The target is a GIY-YIG domain-containing protein from the Asgard group of archaea. The site considered here spans helices, strands and loops, and mixes arginine and lysine side chains with patches of nonpolar and aromatic surface. The binder is an antibody Fv.

Target sequence: MYFVYIIETEDGTYYTGMTNDLARRFQEHLSGNSKSAAYLKMHKPEYVVYMTECSTRADAMCLEQQLKKDYNLKMERIGPRRDIREVIDTELSYR

Starting design: VH: EVQLVQSGAEVKKPGASVKVSCKASGYTFTDYLMHWVRQAPGQGLEWIGYIFPYNGTTTYRRKFQGRVTMTADTSTSTVYMELSSLRSEDTAVYYCAREGDDSDAFEYWGQGTLVTVSS VL: DVQVTQSPSSLSASVGDRVTITCRSSQSPTNIENYLSISWYLHKPGKAPQLLIYEDSRRASGVPDRFSGSGSGTDFTLTISSLQPEDFATYYCQQEGIGLWTFGQGTKVEIK

Structure prediction before any mutation:
């Protein structure tokens, strides 16, 4: 099970990523240390604005690449803000 | 177990081409990028590029653009790297490497293929 | 293009020594959404490279605790807290991210 997501930063930028473990990866991004994506060390994560499940890693990789290179598609997929901390808590509650 | 098994050593003349194979097993072949890396004698590791077997998309380091071609055969779970217009500087051990599940680092490596280009 | 420079190019050390290898990256101007992270590899002659550290500080499976990675900004460090006989090898850092994989030139660690 793989997820593709878009994070909105405190300064209003967007980061696209994928993972097989949302809680772990979002905790890493929030840490602001060496485990966080380099972009998110400079632009602090605040909200999850898009998240979807993909059945295969390849499908997730393709969607991630499309979202990174197609600005109009990215903006079309952005939805309601969810506090990234609340998303982490929800994901951990499924364990 | 993830395994990457490469074709055997090659000896080529300058100007020729070489095609090295990398057969993957132990995972879903189309779900991961396959990278190629080389090391010339007395030199460091050098990234060549990757192929995404899912759709055949490739990215090559600029210095190899125009001389390298990567292909994938999903029916045999095999990636090929062909390097053309060989020079003595292309003498190296060539490795295939697979990315990690959650990282862009190279977690699994083939055993290496020595390509010798003798003048 | 991203350039990656390791320091030192080689070093001599004794078993039990603390060894520090540094990796400095440059960043090319880009208009794309990228993150860049550092991985570290151990390479011995006649063997395939071995991943030690990925995402700056995460140890790969089976890698002993004496190996640690750290760093911030453009400067990254691999530390071997107590050098063992099997640790004599060449070490490479690699900067990775979407579309860019660049190895440093390597650091050869030799027994004194």
């Amino acid at each position: 099970m793989y997820f593709v997501y878009i994070i909105e930063t405190e300064d209003g930028t967007y980061y696209t990523g994928m993972t097989n473990d949302l809680a772990r990866r979002f905790q890493e991004h929030l840490s602001g240390n060496s485990k966080s994506a380099a972009y998110l060390k400079m632009h602090k994560p605040e909200y999850v604005v898009y998240m979807t499940e993909c059945s295969t890693r390849a499908d997730a990789m393709c969607l991630e690449q499309q979202l990174k290179k197609d600005y109009n598609l990215k903006m079309e997929r952005i939805g309601p803000r969810r506090d990234i901390r609340e998303v982490i808590d929800t994901e951990l509650s499924y364990r | 177990e993830v395994q990457l098994v490469q074709s055997g050593a090659e000896v080529k003349k300058p100007g020729a081409s070489v095609k090295v194979s990398c057969k993957a097993s132990g995972y879903t072949f189309t779900d991961y990028l396959m990278h190629w890396v080389r090391q010339a004698p007395g030199q460091g590791l050098e990234w060549i590029g990757y192929i995404f077997p899912y759709n055949g998309t490739t990215t090559y380091r600029r210095k190899f653009q125009g001389r390298v071609t990567m292909t994938a055969d999903t029916s045999t779970s095999t990636v090929y790297m062909e390097l053309s217009s060989l020079r003595s500087e292309d003498t190296a051990v060539y490795y295939c490497a697979r990315e990690g599940d959650d990282s862009d680092a190279f977690e699994y490596w083939g055993q290496g293929t020595l390509v010798t280009v003798s003048s | 293009d991203v350039q990656v420079t390791q320091s030192p190019s080689s070093l001599s050390a004794s078993v039990g020594d603390r060894v520090t290898i540094t990796c400095r990256s440059s960043q090319s101007p880009t208009n794309i959404e990228n993150y860049l992270s550092i991985s570290w590899y151990l390479h011995k002659p006649g063997k395939a490279p071995q991943l030690l550290i990925y995402e700056d500080s995460r140890r790969a499976s089976g890698v002993p605790d004496r190996f640690s990675g750290s760093g911030s900004g453009t400067d990254f460090t691999l530390t071997i807290s107590s050098l063992q006989p099997e640790d004599f090898a060449t070490y490479y850092c690699q900067q990775e991210g979407i579309g860019l994989w660049t190895f440093g030139q390597g650091t050869k660690v030799e027994i004194k």

All structures and binding outcomes are computational predictions, not measurements. Numbering is sequential along each chain; binder residues are marked heavy-chain or light-chain, and unmarked residues are the target's. Each mutant is built on and compared with the baseline, the best design so far, which changes only where stated.

The first mutant is heavy-chain Y32K+N55G. The original tyrosine rests against R57, while the asparagine only grazes C62. Predicted binding goes down sharply, and the Fv can no longer be placed reliably. A lysine beside R57 may be repelled, although the two substitutions cannot be separated.

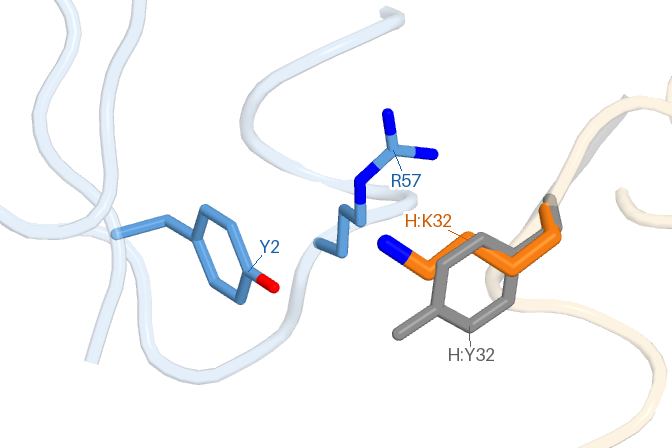
Heavy-chain Y32K, overlaid on the baseline pose near Y2 and R57, with the old side chain gray, the new one orange and target residues blue. The close-ups each come from a single predicted structure, whose polar contacts are dashed; only those that persist from model to model count as bonds in the text.

Heavy-chain D31Y replaces an aspartate that lies against R57, hydrogen-bonds to it through its own backbone, and also bonds to the backbone of A58. Against the baseline, the mutant ranks far lower for predicted binding. No dependable pose emerges; the ring may be too bulky here, and it removes a negative charge near the arginine.

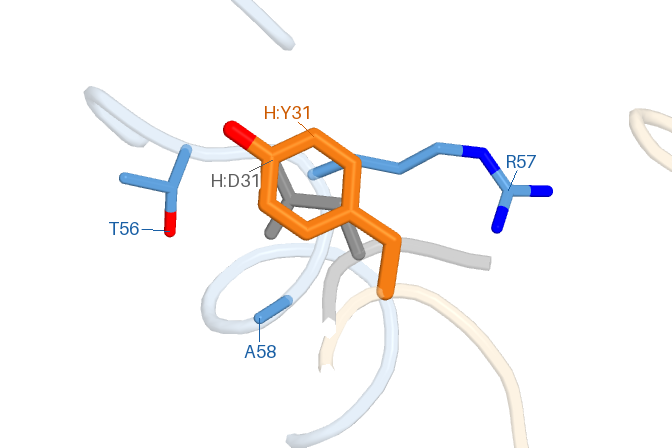
Heavy-chain D31Y beside T56, R57 and A58.

Heavy-chain D31N + light-chain E33D neutralizes that aspartate and shortens a glutamate that hydrogen-bonds to T16 and forms a salt bridge with K74. The pair appears detrimental to modelled binding, and the pose is uncertain. Lost charge, shorter reach or both could be responsible.

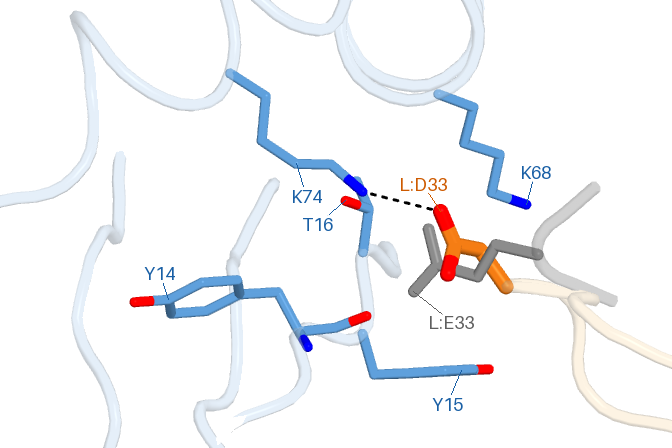
Light-chain E33D near Y14, T16, K68 and K74.

Heavy-chain D102S alters a CDR-H3 aspartate that forms a salt bridge with R24. With serine installed, the Fv is predicted to be an inferior binder. Its placement is unresolved, but a short, neutral side chain cannot keep the ion pair, which probably explains the loss.

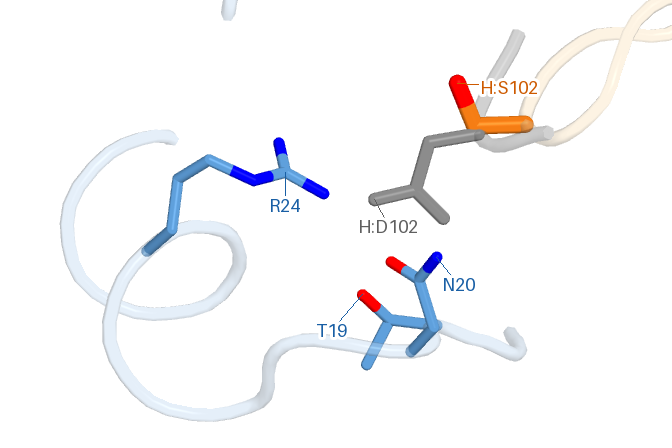
Heavy-chain D102S near T19, N20 and R24.

Light-chain N34D+G97Q changes a CDR-L1 asparagine that brushes Y39 and a CDR-L3 glycine with no persistent target contact. The predicted outcome is a large improvement in binding, and this mutant becomes the baseline. The new aspartate forms a salt bridge with K74, whereas the glutamine finds no steady partner.

The pose also shifts. Heavy-chain L33 now meets Q65, and heavy-chain Y50 hydrogen-bonds to Q65 and K69. In exchange, R57 loses its salt bridge to heavy-chain E99 and its bond to the heavy-chain G100 backbone, and A58 loses its bond to heavy-chain D31. The new ion pair plausibly favors this arrangement, though this mutant alone cannot divide the credit.

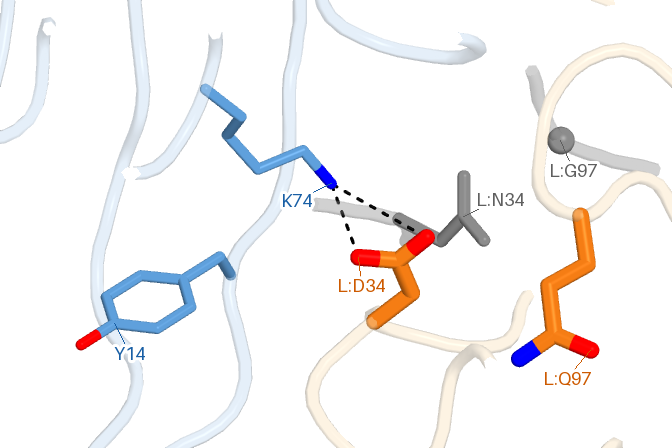
Light-chain N34D+G97Q with Y14 and K74, the previous binder overlaid on the new pose.

Heavy-chain D31Q puts a longer, neutral side chain in place of the aspartate, which still touches R57 and bonds to it through the backbone. Once this substitution is made, the modelled interaction is undermined. Glutamine keeps those contacts and adds hydrogen bonds to the backbones of R57 and A58, while light-chain E33 stops packing against Y14. Charge complementarity with R57 may be worth more than the added bonds.

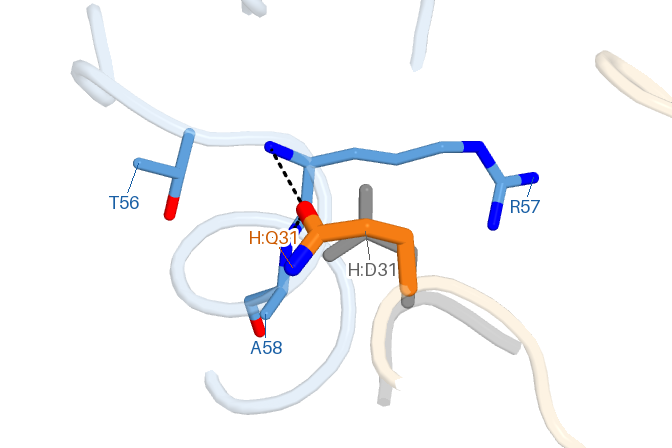
Heavy-chain D31Q beside T56, R57 and A58.

Light-chain R58Y replaces a CDR-L2 arginine that lies along E28 and hydrogen-bonds to its backbone and to S31, close to the like charge of R25. Predicted binding falls steeply. The tyrosine bonds to R25 and the K35 backbone and touches S34 and S36, so contacts are not lacking. Pairing arginine with the acidic E28 seems to matter more than relieving repulsion from R25.

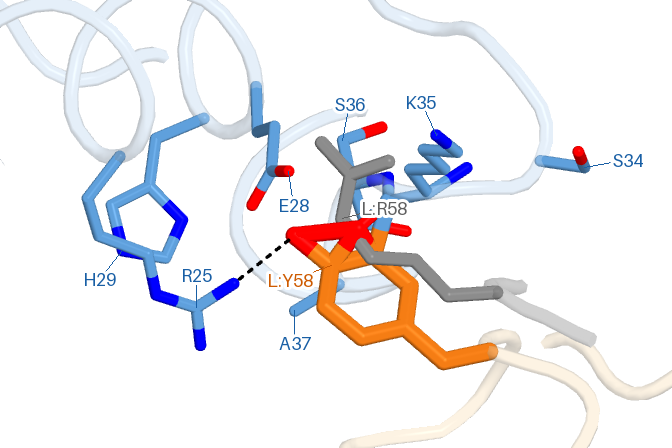
Light-chain R58Y among R25, E28, S34, K35 and S36.

Heavy-chain D102Q + light-chain E55D alters two acids facing the same helix. The aspartate pairs with R24 and contacts R25; the glutamate pairs with R25 and hydrogen-bonds to Y15. The mutant ranks far below the baseline for computed binding and has no reliable pose. Neutralizing one acid and shortening the other may loosen the hold on both arginines, but their separate costs are unknown.

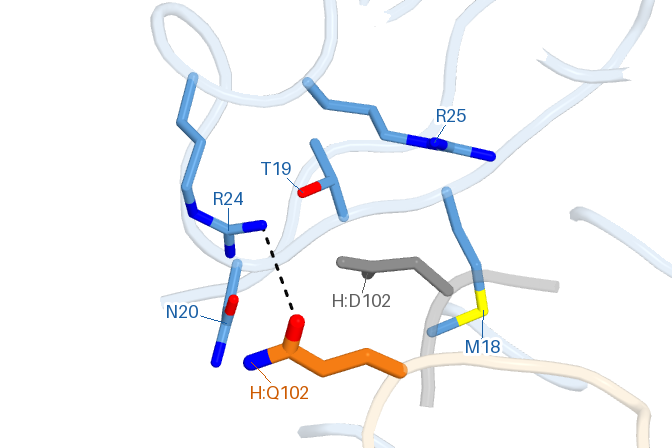
Heavy-chain D102Q near M18, T19, R24 and R25.

Light-chain Y35P removes a tyrosine that nestles among T9, Y15 and H43 and shares a backbone hydrogen bond with Y14. The substitution appears highly detrimental to predicted binding. Proline instead touches A37, A38 and Y39, and the pose shifts, regaining the starting heavy-chain bonds to R57 and A58 at the expense of contacts with Q65 and K69. Lacking both an aromatic ring and a backbone NH, proline probably cannot anchor the loop against the target strand.

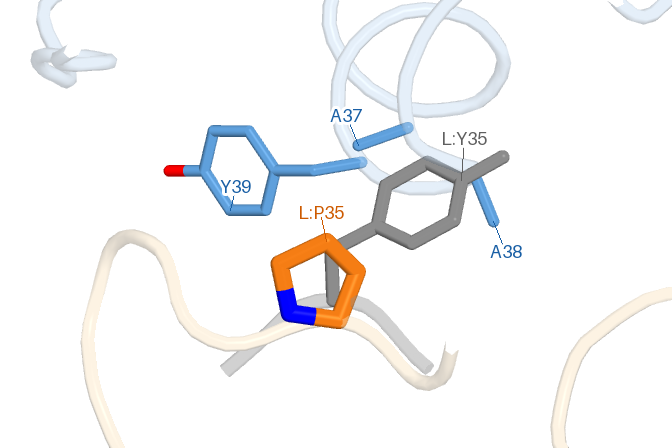
Light-chain Y35P near A37, A38 and Y39, the previous binder overlaid on the new pose.

Light-chain D34G removes the side chain that pairs with K74. With glycine in place, the Fv is expected to be a far inferior binder, and its position becomes uncertain. Because light-chain Q97 is still present, this supports a real contribution from the aspartate, although added loop flexibility may also hurt.

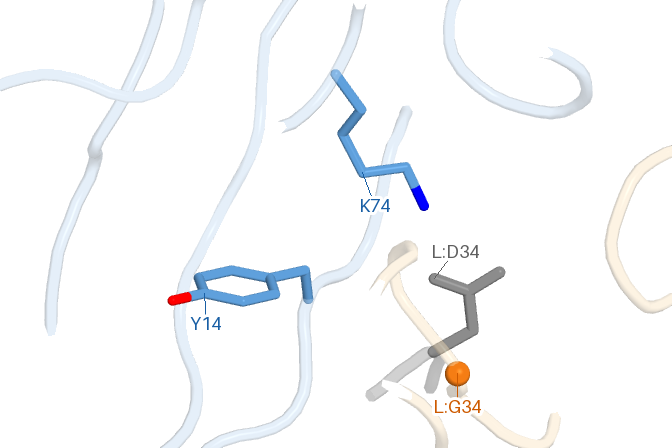
Light-chain D34G, overlaid on the baseline pose near Y14 and K74.

Heavy-chain D31E + light-chain D34T lengthens the acid beside R57 and replaces the one paired with K74. The computed outcome is a large decline in binding, with no trustworthy pose. Losing the K74 salt bridge could be enough, so whether the glutamate alone is tolerated remains open.

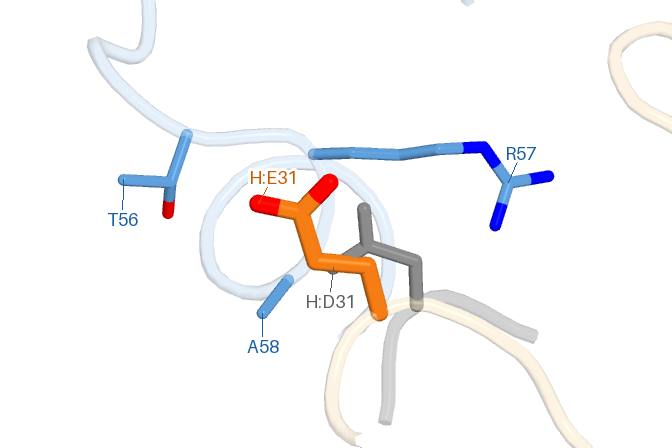
Heavy-chain D31E beside T56, R57 and A58.

Heavy-chain Y32R exchanges the ring resting on R57 for an arginine. Once it is made, the predicted interaction is severely undermined, and no definite pose remains. As with the earlier lysine, lost aromatic packing and repulsion from R57 are the likely causes, here without a second substitution to confound them.

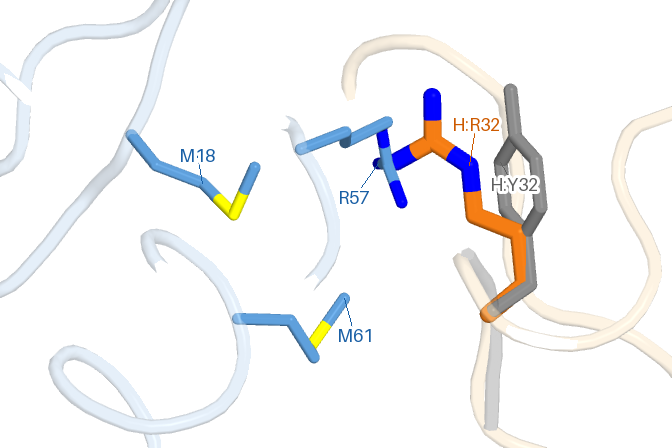
Heavy-chain Y32R, overlaid on the baseline pose near M18, R57 and M61.

Light-chain I98R changes a CDR-L3 isoleucine that only skims K68 and K69. Predicted binding goes up, and the substitution joins the baseline. The arginine lies against Y71, which light-chain E33 no longer touches, and light-chain E96 gains contact with K68. Its long reach and flat, cationic tip probably suit the aromatic ring, despite the nearby lysines.

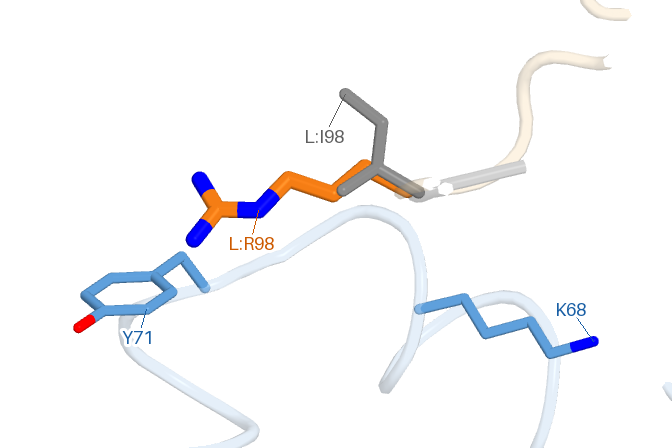
Light-chain I98R near K68 and Y71.

Light-chain L36I alters a leucine with no lasting target contact. Benchmarked against the baseline, it ranks about equally for predicted binding and is not kept. Isoleucine likewise stays clear of the target, so the altered branching presumably matters little.

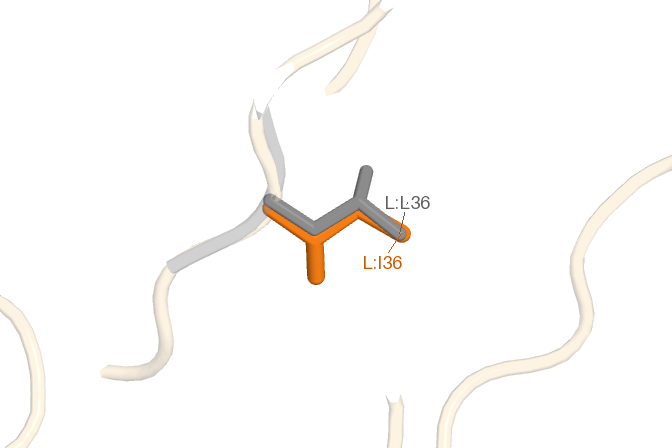
Light-chain L36I, with no target residue close enough to be drawn.

Heavy-chain F52I+D102Y replaces a phenylalanine that covers A58, M61 and C62, together with the aspartate that engages R24 and R25. The combination appears strongly detrimental to modelled binding. Isoleucine reaches only C62, and tyrosine makes no stable contact. In the shifted pose, heavy-chain E99 regains R57, but light-chain Y35 leaves T9, Y14 and H43 for Y39. Reduced nonpolar coverage and the missing salt bridge may both contribute.

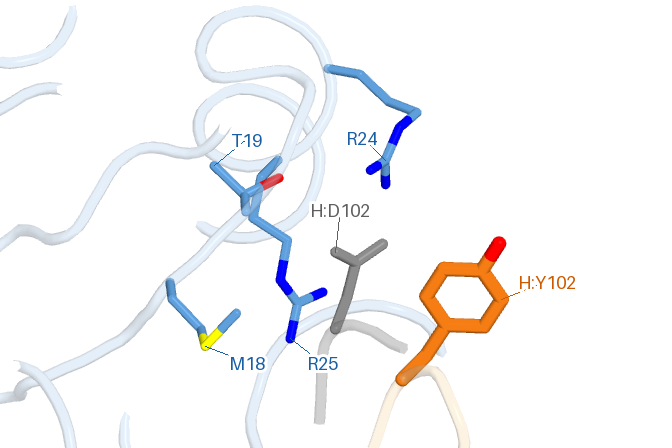
Heavy-chain D102Y near M18, T19, R24 and R25.

Light-chain Y35G strips the ring seated among T9, Y15 and H43 from the residue whose backbone bonds to Y14. With it installed, the Fv is predicted to be a much poorer binder. Glycine makes only glancing contact with Y15 and Y39, the pose moves, and light-chain R98 loses Y71. Since glycine retains the NH that proline lacks, the two mutants together point to the tyrosine side chain as the anchor.

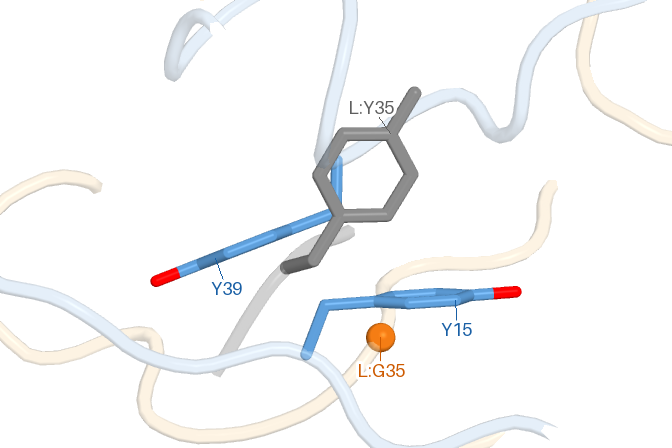
Light-chain Y35G near Y15 and Y39, the previous binder overlaid on the new pose.

Light-chain E33F replaces a glutamate that, in the current baseline, shares a backbone hydrogen bond with Y14. Once it is made, the predicted interaction is strengthened, and the substitution is carried forward. Phenylalanine preserves that bond and lays its ring against Y14. The glutamate no longer pairs with K74 as it does in the starting design, so aromatic packing is probably gained at little cost.

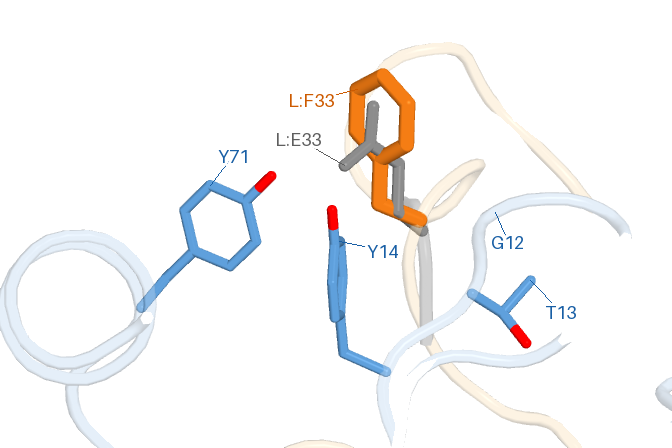
Light-chain E33F near G12, T13, Y14 and Y71.

Heavy-chain D31R reverses the charge of the aspartate that touches R57 and bonds to it through the backbone. Computed binding drops sharply, and the Fv finds no reliable placement. Repulsion and crowding are plausible causes, consistent with every replacement tried here being larger, no longer acidic, or both.

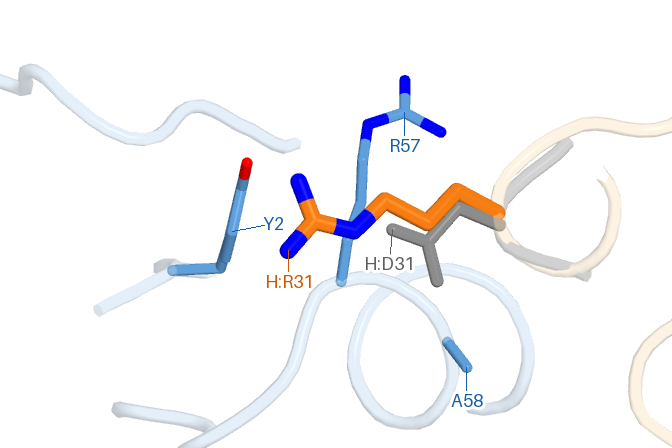
Heavy-chain D31R, overlaid on the baseline pose near Y2, R57 and A58.

The best design overall carries light-chain E33F+N34D+G97Q+I98R with an unchanged heavy chain. Its predicted binding is far better than that of the starting design, and its interface is modelled with confidence.

Final design: VH: EVQLVQSGAEVKKPGASVKVSCKASGYTFTDYLMHWVRQAPGQGLEWIGYIFPYNGTTTYRRKFQGRVTMTADTSTSTVYMELSSLRSEDTAVYYCAREGDDSDAFEYWGQGTLVTVSS VL: DVQVTQSPSSLSASVGDRVTITCRSSQSPTNIFDYLSISWYLHKPGKAPQLLIYEDSRRASGVPDRFSGSGSGTDFTLTISSLQPEDFATYYCQQEQRGLWTFGQGTKVEIK

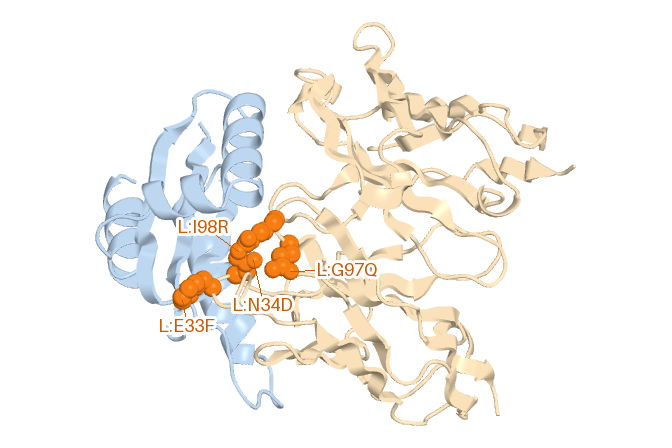
The final complex, with the target pale blue, the binder pale orange and side chains that differ from the start as orange spheres.

Against this target, the predictions favor acids facing the basic residues: heavy-chain D31 beside R57, heavy-chain D102 at R24, and light-chain D34, although its salt bridge to K74 is not evident in the final model. Light-chain E55 pairs with R25, and heavy-chain D104 and light-chain E96 with K68, but none of these is tested alone.

They also favor aromatic rings where the target offers a surface to cover. Light-chain F33 and Y35 combine packing with backbone bonds to Y14, and heavy-chain Y32 rests on R57. Heavy-chain F52 and Y54 cover the helix around A58 and C62, with less direct evidence for their importance. Arginine is favored where it has a specific partner, as light-chain R58 has in E28 and light-chain R98 in Y71.

The predictions argue against positive charge or added bulk beside R57, against neutralizing the paired aspartates, and against removing the light-chain Y35 ring. They also caution against trading a complementary charge for new neutral contacts, even when these include hydrogen bonds.